A tyrosine flanked by proline-bearing loops marks the binding site on this target, a DUF952 domain-containing protein from Paracholeplasma. The binder is a nanobody. All structures and outcomes here are inferred from computation, and none is measured.

Target sequence: MIIVNMPMALIDEQPLGISLLENNPFIHASTPELFHRVLPKLIDKTDLAIILIDETKLDSVVKYEDKNNNQLFYPHIYGPINRAAIVSIHPFVVKDGQWIPPERIASDFEF

Starting nanobody: DVQLQASGGGSVQAGGSLRLSCVASQNLSRFHILGWYRQVPGSQRERVALIVRGKTYYAGSVEGRFTISRDNAKNSIYLQMNNLKPEDSAVYYCRATNYDIYWGQGTQVTVSS

Co-folded model of the target and the binder:
């Protein structure tokens, strides 16, 4: 399972995430184990969605790459996200500077 | 280094056709996304067509009229443009993507009424 954050306004895009590829070579994703490391970049943003993806169902190439050269390999999605690969979509909710994970999936994330 | 050389632009009357070509300096299998974009002066570049692993995606304004394709043996990406309209007039840029984004220099398409 991999995780994508994007503006809520994009969740109805067909195909999903196509506009994110205009200025980026891939759609950035994370894993439940690494998600706490991307949280600081997300906390100050508004109207985000969190999208859970079964990467085995993605049509686009997924590569685990170490962009920061720190031995942390993040999934990068080279193309749009086909609807069949989507497990669930949730609002990204922040309260008092802290992410409030959706109750159904909270146990999947390491903190 | 990756270089992309776009060609095939020109002037044509509305209803006409043009075929754009883009030659890459490397094997196309090294890229995950291949595409064509266009830009009218004073506007942002807009997506026209993409190839992602064998699936094609088109902007709604060109769907059914334009066809993106590739020839791996020639390291080339094509855009067949049929039933051209004045609003298709723009500089057309090919683009190839792996970890980085690479752009061609552009080729002008001008469609007159």
């Amino acid at each position: 399972m991999i995780i994508v954050n994007m503006p809520m306004a994009l969740i109805d895009e067909q195909p999903l995430g196509i506009s994110l590829l205009e200025n980026n070579p891939f759609i950035h994703a994370s894993t439940p184990e690494l998600f706490h490391r991307v949280l600081p970049k997300l906390i100050d943003k508004t109207d985000l969605a969190i999208i859970l993806i079964d990467e085995t169902k993605l049509d686009s190439v997924v590569k685990y790459e170490d962009k920061n050269n720190n031995q942390l390999f993040y999934p990068h999605i080279y193309g749009p996200i086909n609807r069949a690969a989507i497990v669930s979509i949730h609002p990204f909710v922040v309260k008092d500077g802290q992410w409030i994970p959706p109750e159904r999936i909270a146990s999947d994330f390491e903190f | 280094d990756v270089q992309l050389q776009a060609s095939g632009g020109g002037s044509v009357q509305a209803g006409g056709s043009l075929r754009l070509s883009c030659v890459a300096s490397q094997n196309l299998s090294r890229f995950h996304i291949l595409g064509w974009y266009r830009q009218v002066p004073g506007s942002q570049r807009e997506r026209v067509a993409l190839i992602v692993r064998g699936k094609t995606y088109y902007a709604g304004s060109v769907e059914g009229r334009f066809t993106i394709s590739r020839d791996n043996a020639k390291n080339s990406i094509y855009l067949q443009m049929n039933n051209l309209k004045p609003e298709d007039s723009a500089v057309y840029y090919c683009r190839a993507t792996n970890y980085d984004i690479y752009w061609g220099q552009g080729t002008q398409v001008t469609v007159s009424s």

Numbering runs sequentially along each chain, without an antibody scheme. Every replacement is in the binder, and each variant is built on and compared with the parent sequence, the best design so far.

## Variant 1

Should V52→A/I101→N be considered a predicted gain-of-binding variant?

Result: No, it is predicted to lose a great deal of binding, and no reliable pose emerges. In the parent, CDR2 residue V52 rests on target S60 and P80, and CDR3 residue I101 on target N24 and P25. Both replacements remove nonpolar surface, so either could be responsible.

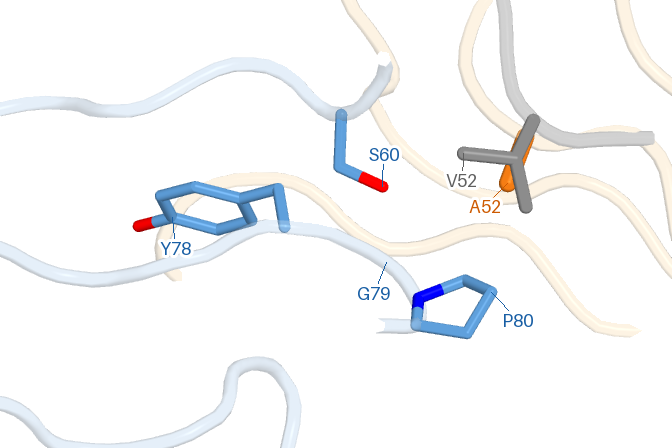
V52→A is laid onto the parent pose near target S60 and P80, with the old side chain gray, the new one orange and target residues blue. The close-ups each come from a single predicted structure, whose polar contacts are dashed; the description keeps to bonds found in a majority of the models.

## Variant 2

True or false: D100→W/I101→M would outperform the parent sequence in predicted binding.

Result: False, it would fall far short, with its placement uncertain. In CDR3, D100 only grazes target P25, while I101 lies against it. A bulky ring replaces an acid and a flexible chain replaces a branched one, and their effects cannot be separated.

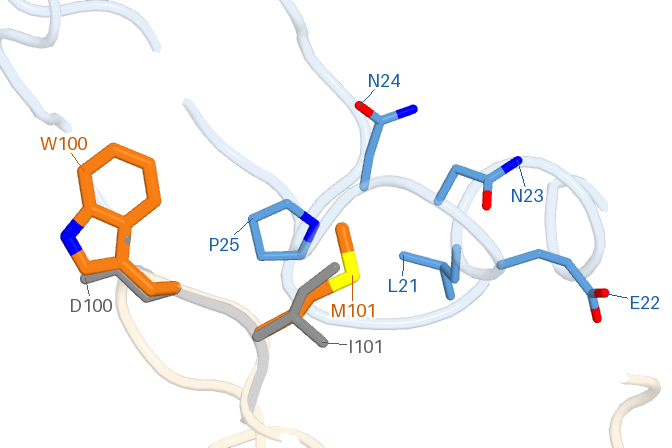
D100→W/I101→M is overlaid on the parent pose beside target N24 and P25.

## Variant 3

Suppose Y99→W were present. Would the nanobody be predicted to bind more poorly?

Result: Yes, much more poorly. Y99 in CDR3 sits against target F26 and E65, but the variant has no dependable pose. Tryptophan is larger and lacks the hydroxyl, so aromatic character alone appears insufficient.

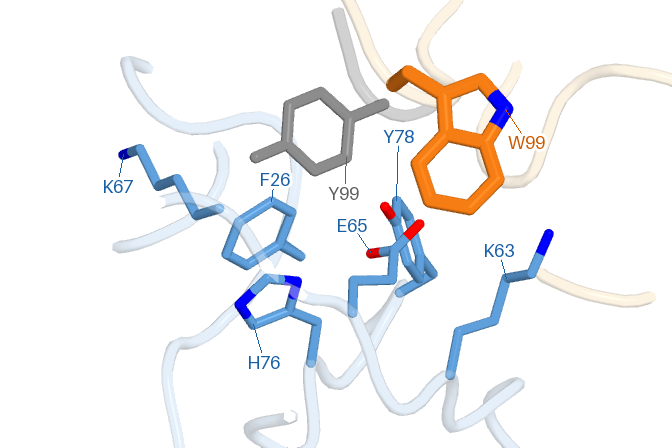
Y99→W is overlaid on the parent pose near target F26 and E65.

## Variant 4

Is the D100→F version a better predicted binder than the parent sequence?

Result: No, it is a far poorer one, with no convincing placement. Aromatic rings often stack on proline, yet nearby target P25 offers no evident benefit. Since D100 makes so little contact, losing its charge or disturbing the loop may be the cause.

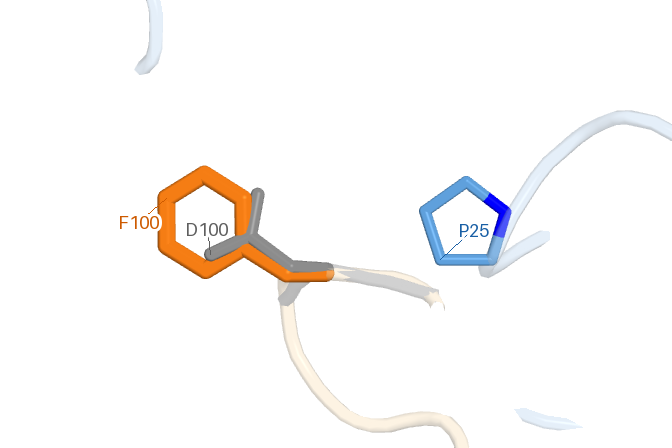
D100→F is overlaid on the parent pose beside target P25.

## Variant 5

True or false: H32→L would boost the binder's predicted affinity.

Result: False; predicted affinity drops sharply, and the pose is unresolved. H32 in CDR1 meets target K63 and Y78. Leucine cannot hydrogen-bond through its side chain and may be a poor neighbor for the charged lysine.

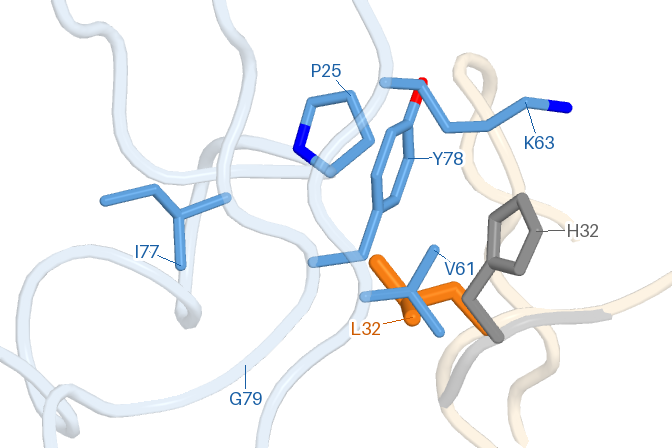
H32→L is overlaid on the parent pose near target K63 and Y78.

## Variant 6

Is Y57→R/Y99→V expected to bind more tightly than the parent sequence?

Result: No, much less tightly, and no trustworthy pose is found. Y57 in CDR2 lies against target P15 and P80, and Y99 against target F26 and E65. Both rings disappear together, so neither can be singled out.

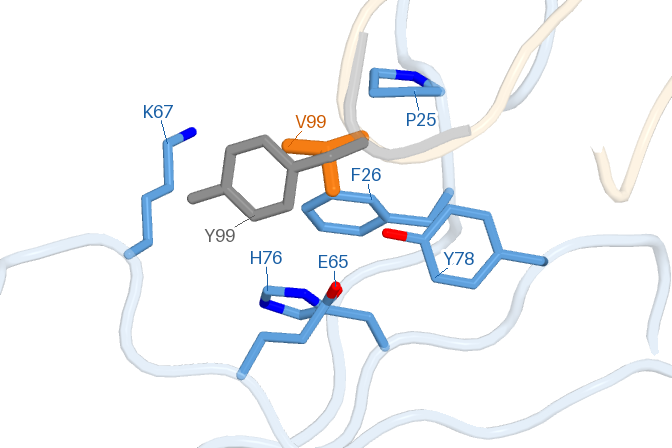
Y99→V is overlaid on the parent pose near target F26 and E65.

## Variant 7

Should R53→I count as a predicted gain in binding?

Result: No, it is a large predicted loss, leaving the pose in doubt. R53 in CDR2 hydrogen-bonds to the backbone of target D59 and leans on target S60 and V61. Isoleucine has no polar group, which probably suits this loop badly.

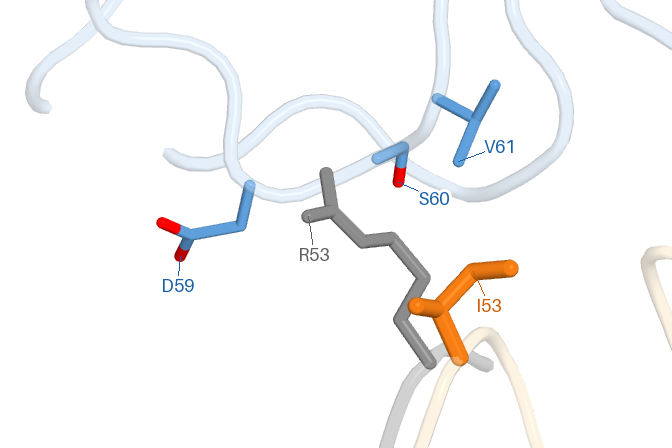
R53→I is shown with target D59, S60 and V61.

## Variant 8

True or false: R53→H would beat the parent sequence in modelled binding.

Result: False, the two would roughly tie. The pose differs, however: H53 hydrogen-bonds to the backbone of target P25 and contacts P25 and Y78, instead of the stretch from D59 to V61. Polarity may help here, but histidine does not simply take over arginine's role. The parent keeps R53.

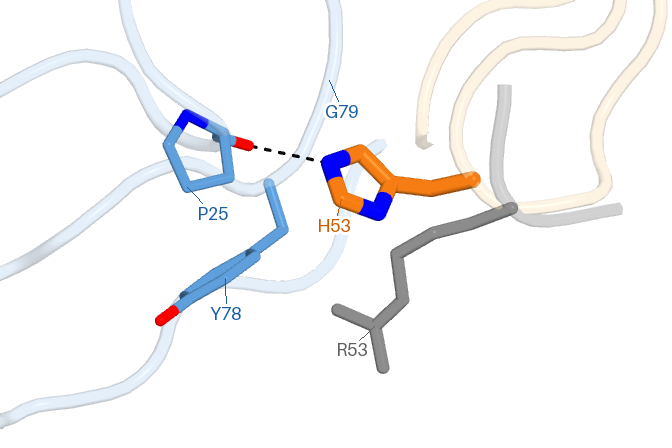
R53→H is shown near target P25 and Y78, with the old binder laid onto the new pose.

## Variant 9

Suppose H32→E/N98→D were present. Would predicted binding suffer?

Result: No, it improves. E32 keeps the contacts with target K63 and Y78, reaches target V61, and forms a salt bridge with K63. D98 in CDR3 just brushes target P25 and Y78, as N98 did, and binder Y57 gains contact with target I18. The charge pairing is a plausible explanation, but this variant cannot divide the credit. Both replacements enter the parent sequence.

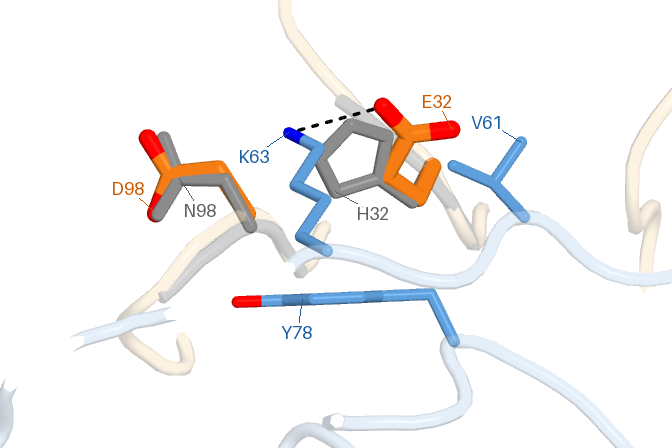
H32→E/N98→D is shown with target V61, K63 and Y78.

## Variant 10

Does the V52→I version make a better predicted binder than the parent sequence?

Result: No, they are on par. Position 52 trades target P80 for G79, while binder K55 and Y57 lose their packing against target D59 and I18, respectively. One extra carbon seems tolerable, but V52 stays.

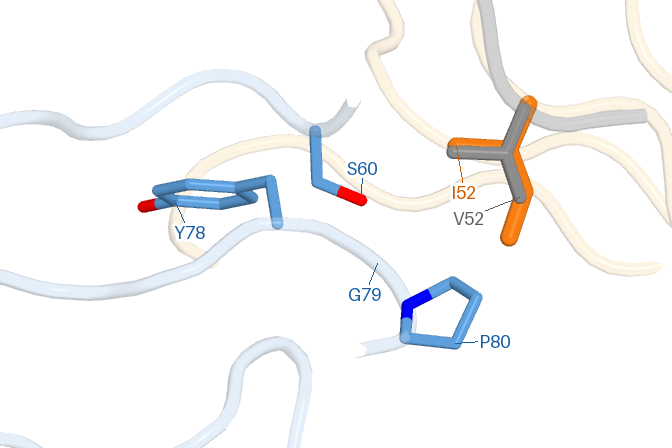
V52→I is shown beside target G79 and P80.

## Variant 11

True or false: D100→E would raise predicted affinity.

Result: True, predicted affinity goes up, and E100 is carried forward. Both acids merely skim target P25, so the contacts do not explain the gain. Set beside D100→F, it suggests that a flexible acid suits this position better than a ring.

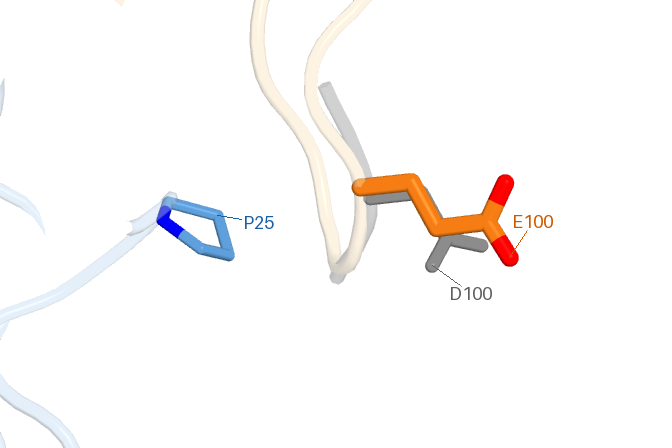
D100→E is shown beside target P25.

## Variant 12

Is D98→N predicted to bind more tightly than the parent sequence?

Result: No, less tightly. Restoring asparagine leaves only a faint touch on target Y78, and binder Y57 loses target I18. Because E32 remains, this isolates a contribution from D98, perhaps electrostatic given how little it touches. D98 stays.

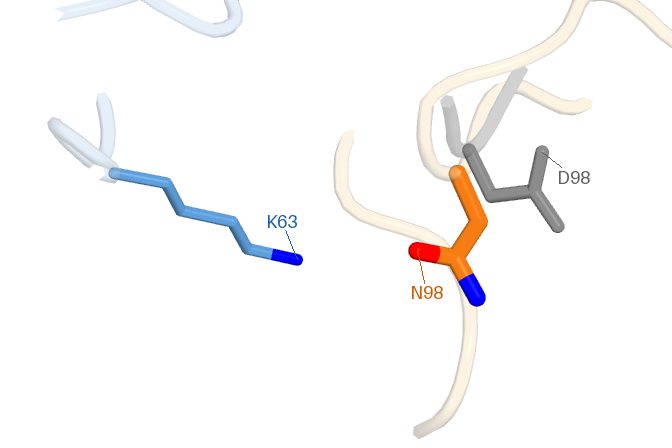
D98→N is shown with target K63.

## Variant 13

Should T97→I/Y99→F be classed as a predicted gain-of-binding variant?

Result: No, predicted binding falls steeply, with no credible pose. In CDR3, T97 rests on target P25, and Y99 now meets target F26, E65 and K67. Each replacement removes a hydroxyl, and isoleucine also adds bulk. Any of these changes could matter.

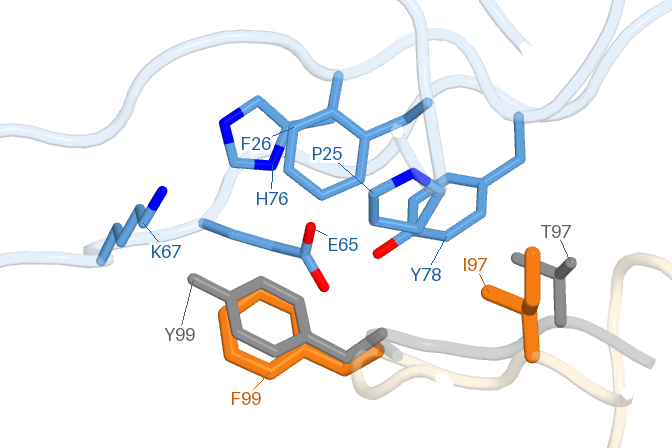
T97→I/Y99→F is shown with target P25, F26, E65 and K67.

## Variant 14

True or false: R95→Y would outdo the parent sequence in predicted binding.

Result: False, it would do far worse. Tyrosine preserves this CDR3 position's hydrogen bond to the backbone of target L21, but framework R47 loses its salt bridge with target E22. Arginine's positive charge and flexibility may matter beside this acidic helix.

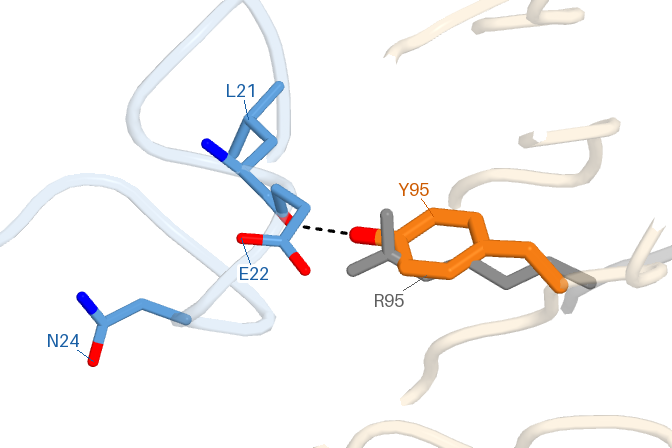
R95→Y is shown with target L21, E22 and N24.

## Variant 15

Suppose T97→S were present. Would the nanobody become a poorer predicted binder?

Result: No, a better one, and S97 joins the parent sequence. Serine keeps the hydroxyl, drops a methyl group and only grazes target P25, where threonine pressed against it. Less bulk may let the loop settle, though the contacts alone do not account for the gain.

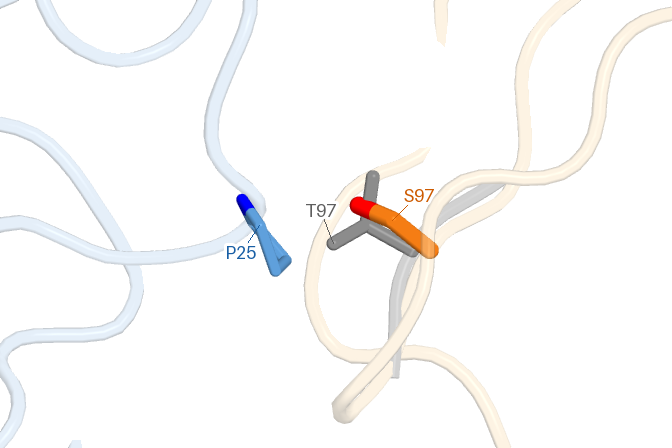
T97→S is shown beside target P25.

## Variant 16

Is the V52→F version predicted to be a better binder than the parent sequence?

Result: No, a much poorer one. F52 still meets target P80, but the pose shifts. Binder I33, R53 and Y57 gain contacts with target P80, D59 and Q14, respectively, while E32 loses target V61 and K63, including the salt bridge. The ring is probably too large to leave the interface aligned.

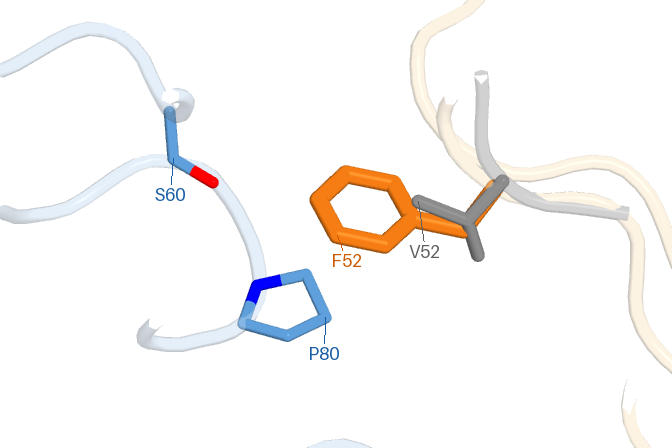
V52→F is shown near target S60 and P80, with the old binder laid onto the new pose.

## Variant 17

True or false: I33→T would increase predicted affinity.

Result: False; predicted affinity falls a long way. I33 in CDR1 packs against target L21, whereas the smaller, polar threonine only brushes target Y78. Binder L50 also loses target I18, although S97 moves against target P25. The helix's nonpolar face appears to need a hydrophobic partner.

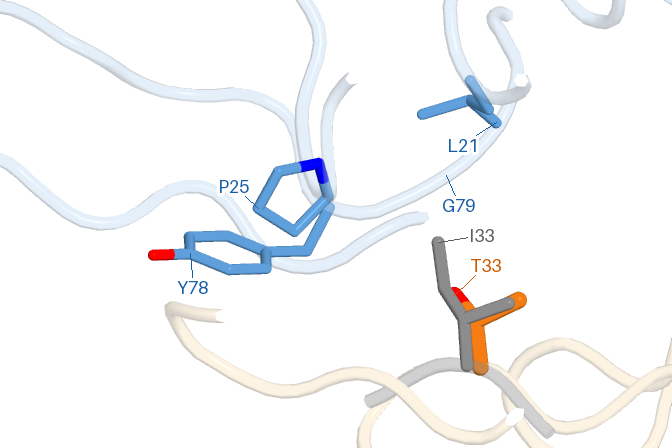
I33→T is shown with target L21, P25 and Y78.

## What the target wants

The best design is variant 15, carrying H32→E/T97→S/N98→D/D100→E. It is predicted to bind far better than the starting nanobody, with a confidently modelled interface.

Final nanobody: DVQLQASGGGSVQAGGSLRLSCVASQNLSRFEILGWYRQVPGSQRERVALIVRGKTYYAGSVEGRFTISRDNAKNSIYLQMNNLKPEDSAVYYCRASDYEIYWGQGTQVTVSS

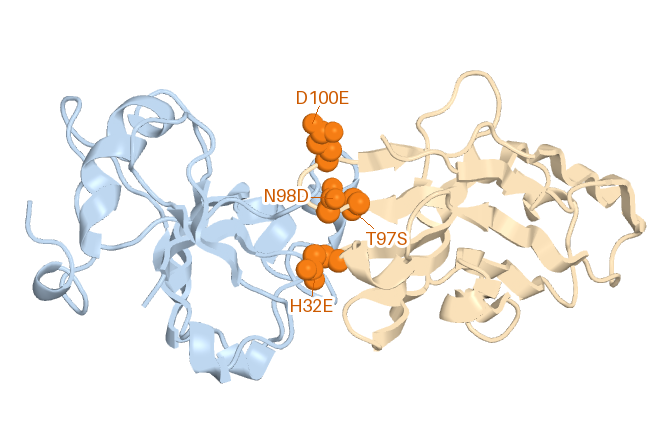
The final complex shows the target in pale blue and the binder in pale orange, with changed side chains as orange spheres.

The predictions favor hydrophobic cover for the target's helix, with binder I33 on target L21 and L50 on target I18, alongside R95 bonding to the backbone of target L21 and N24. They favor valine or isoleucine at binder position 52, near target P80, and a polar side chain at 53. Binder Y99 suits target F26, E65 and K67. Y57 on the target's P15 and P80, and I101 on its N23 to P25, also carry the interface, though neither is tested alone.

The favored design pairs binder E32 with target K63 and K55 with target D59. Near target P25, the predictions prefer a small serine at binder position 97 and acids at 98 and 100, despite their slight contacts. They disfavor phenylalanine at 52 or 100, tyrosine at 95, tryptophan at 99, leucine at 32, isoleucine at 53 and threonine at 33.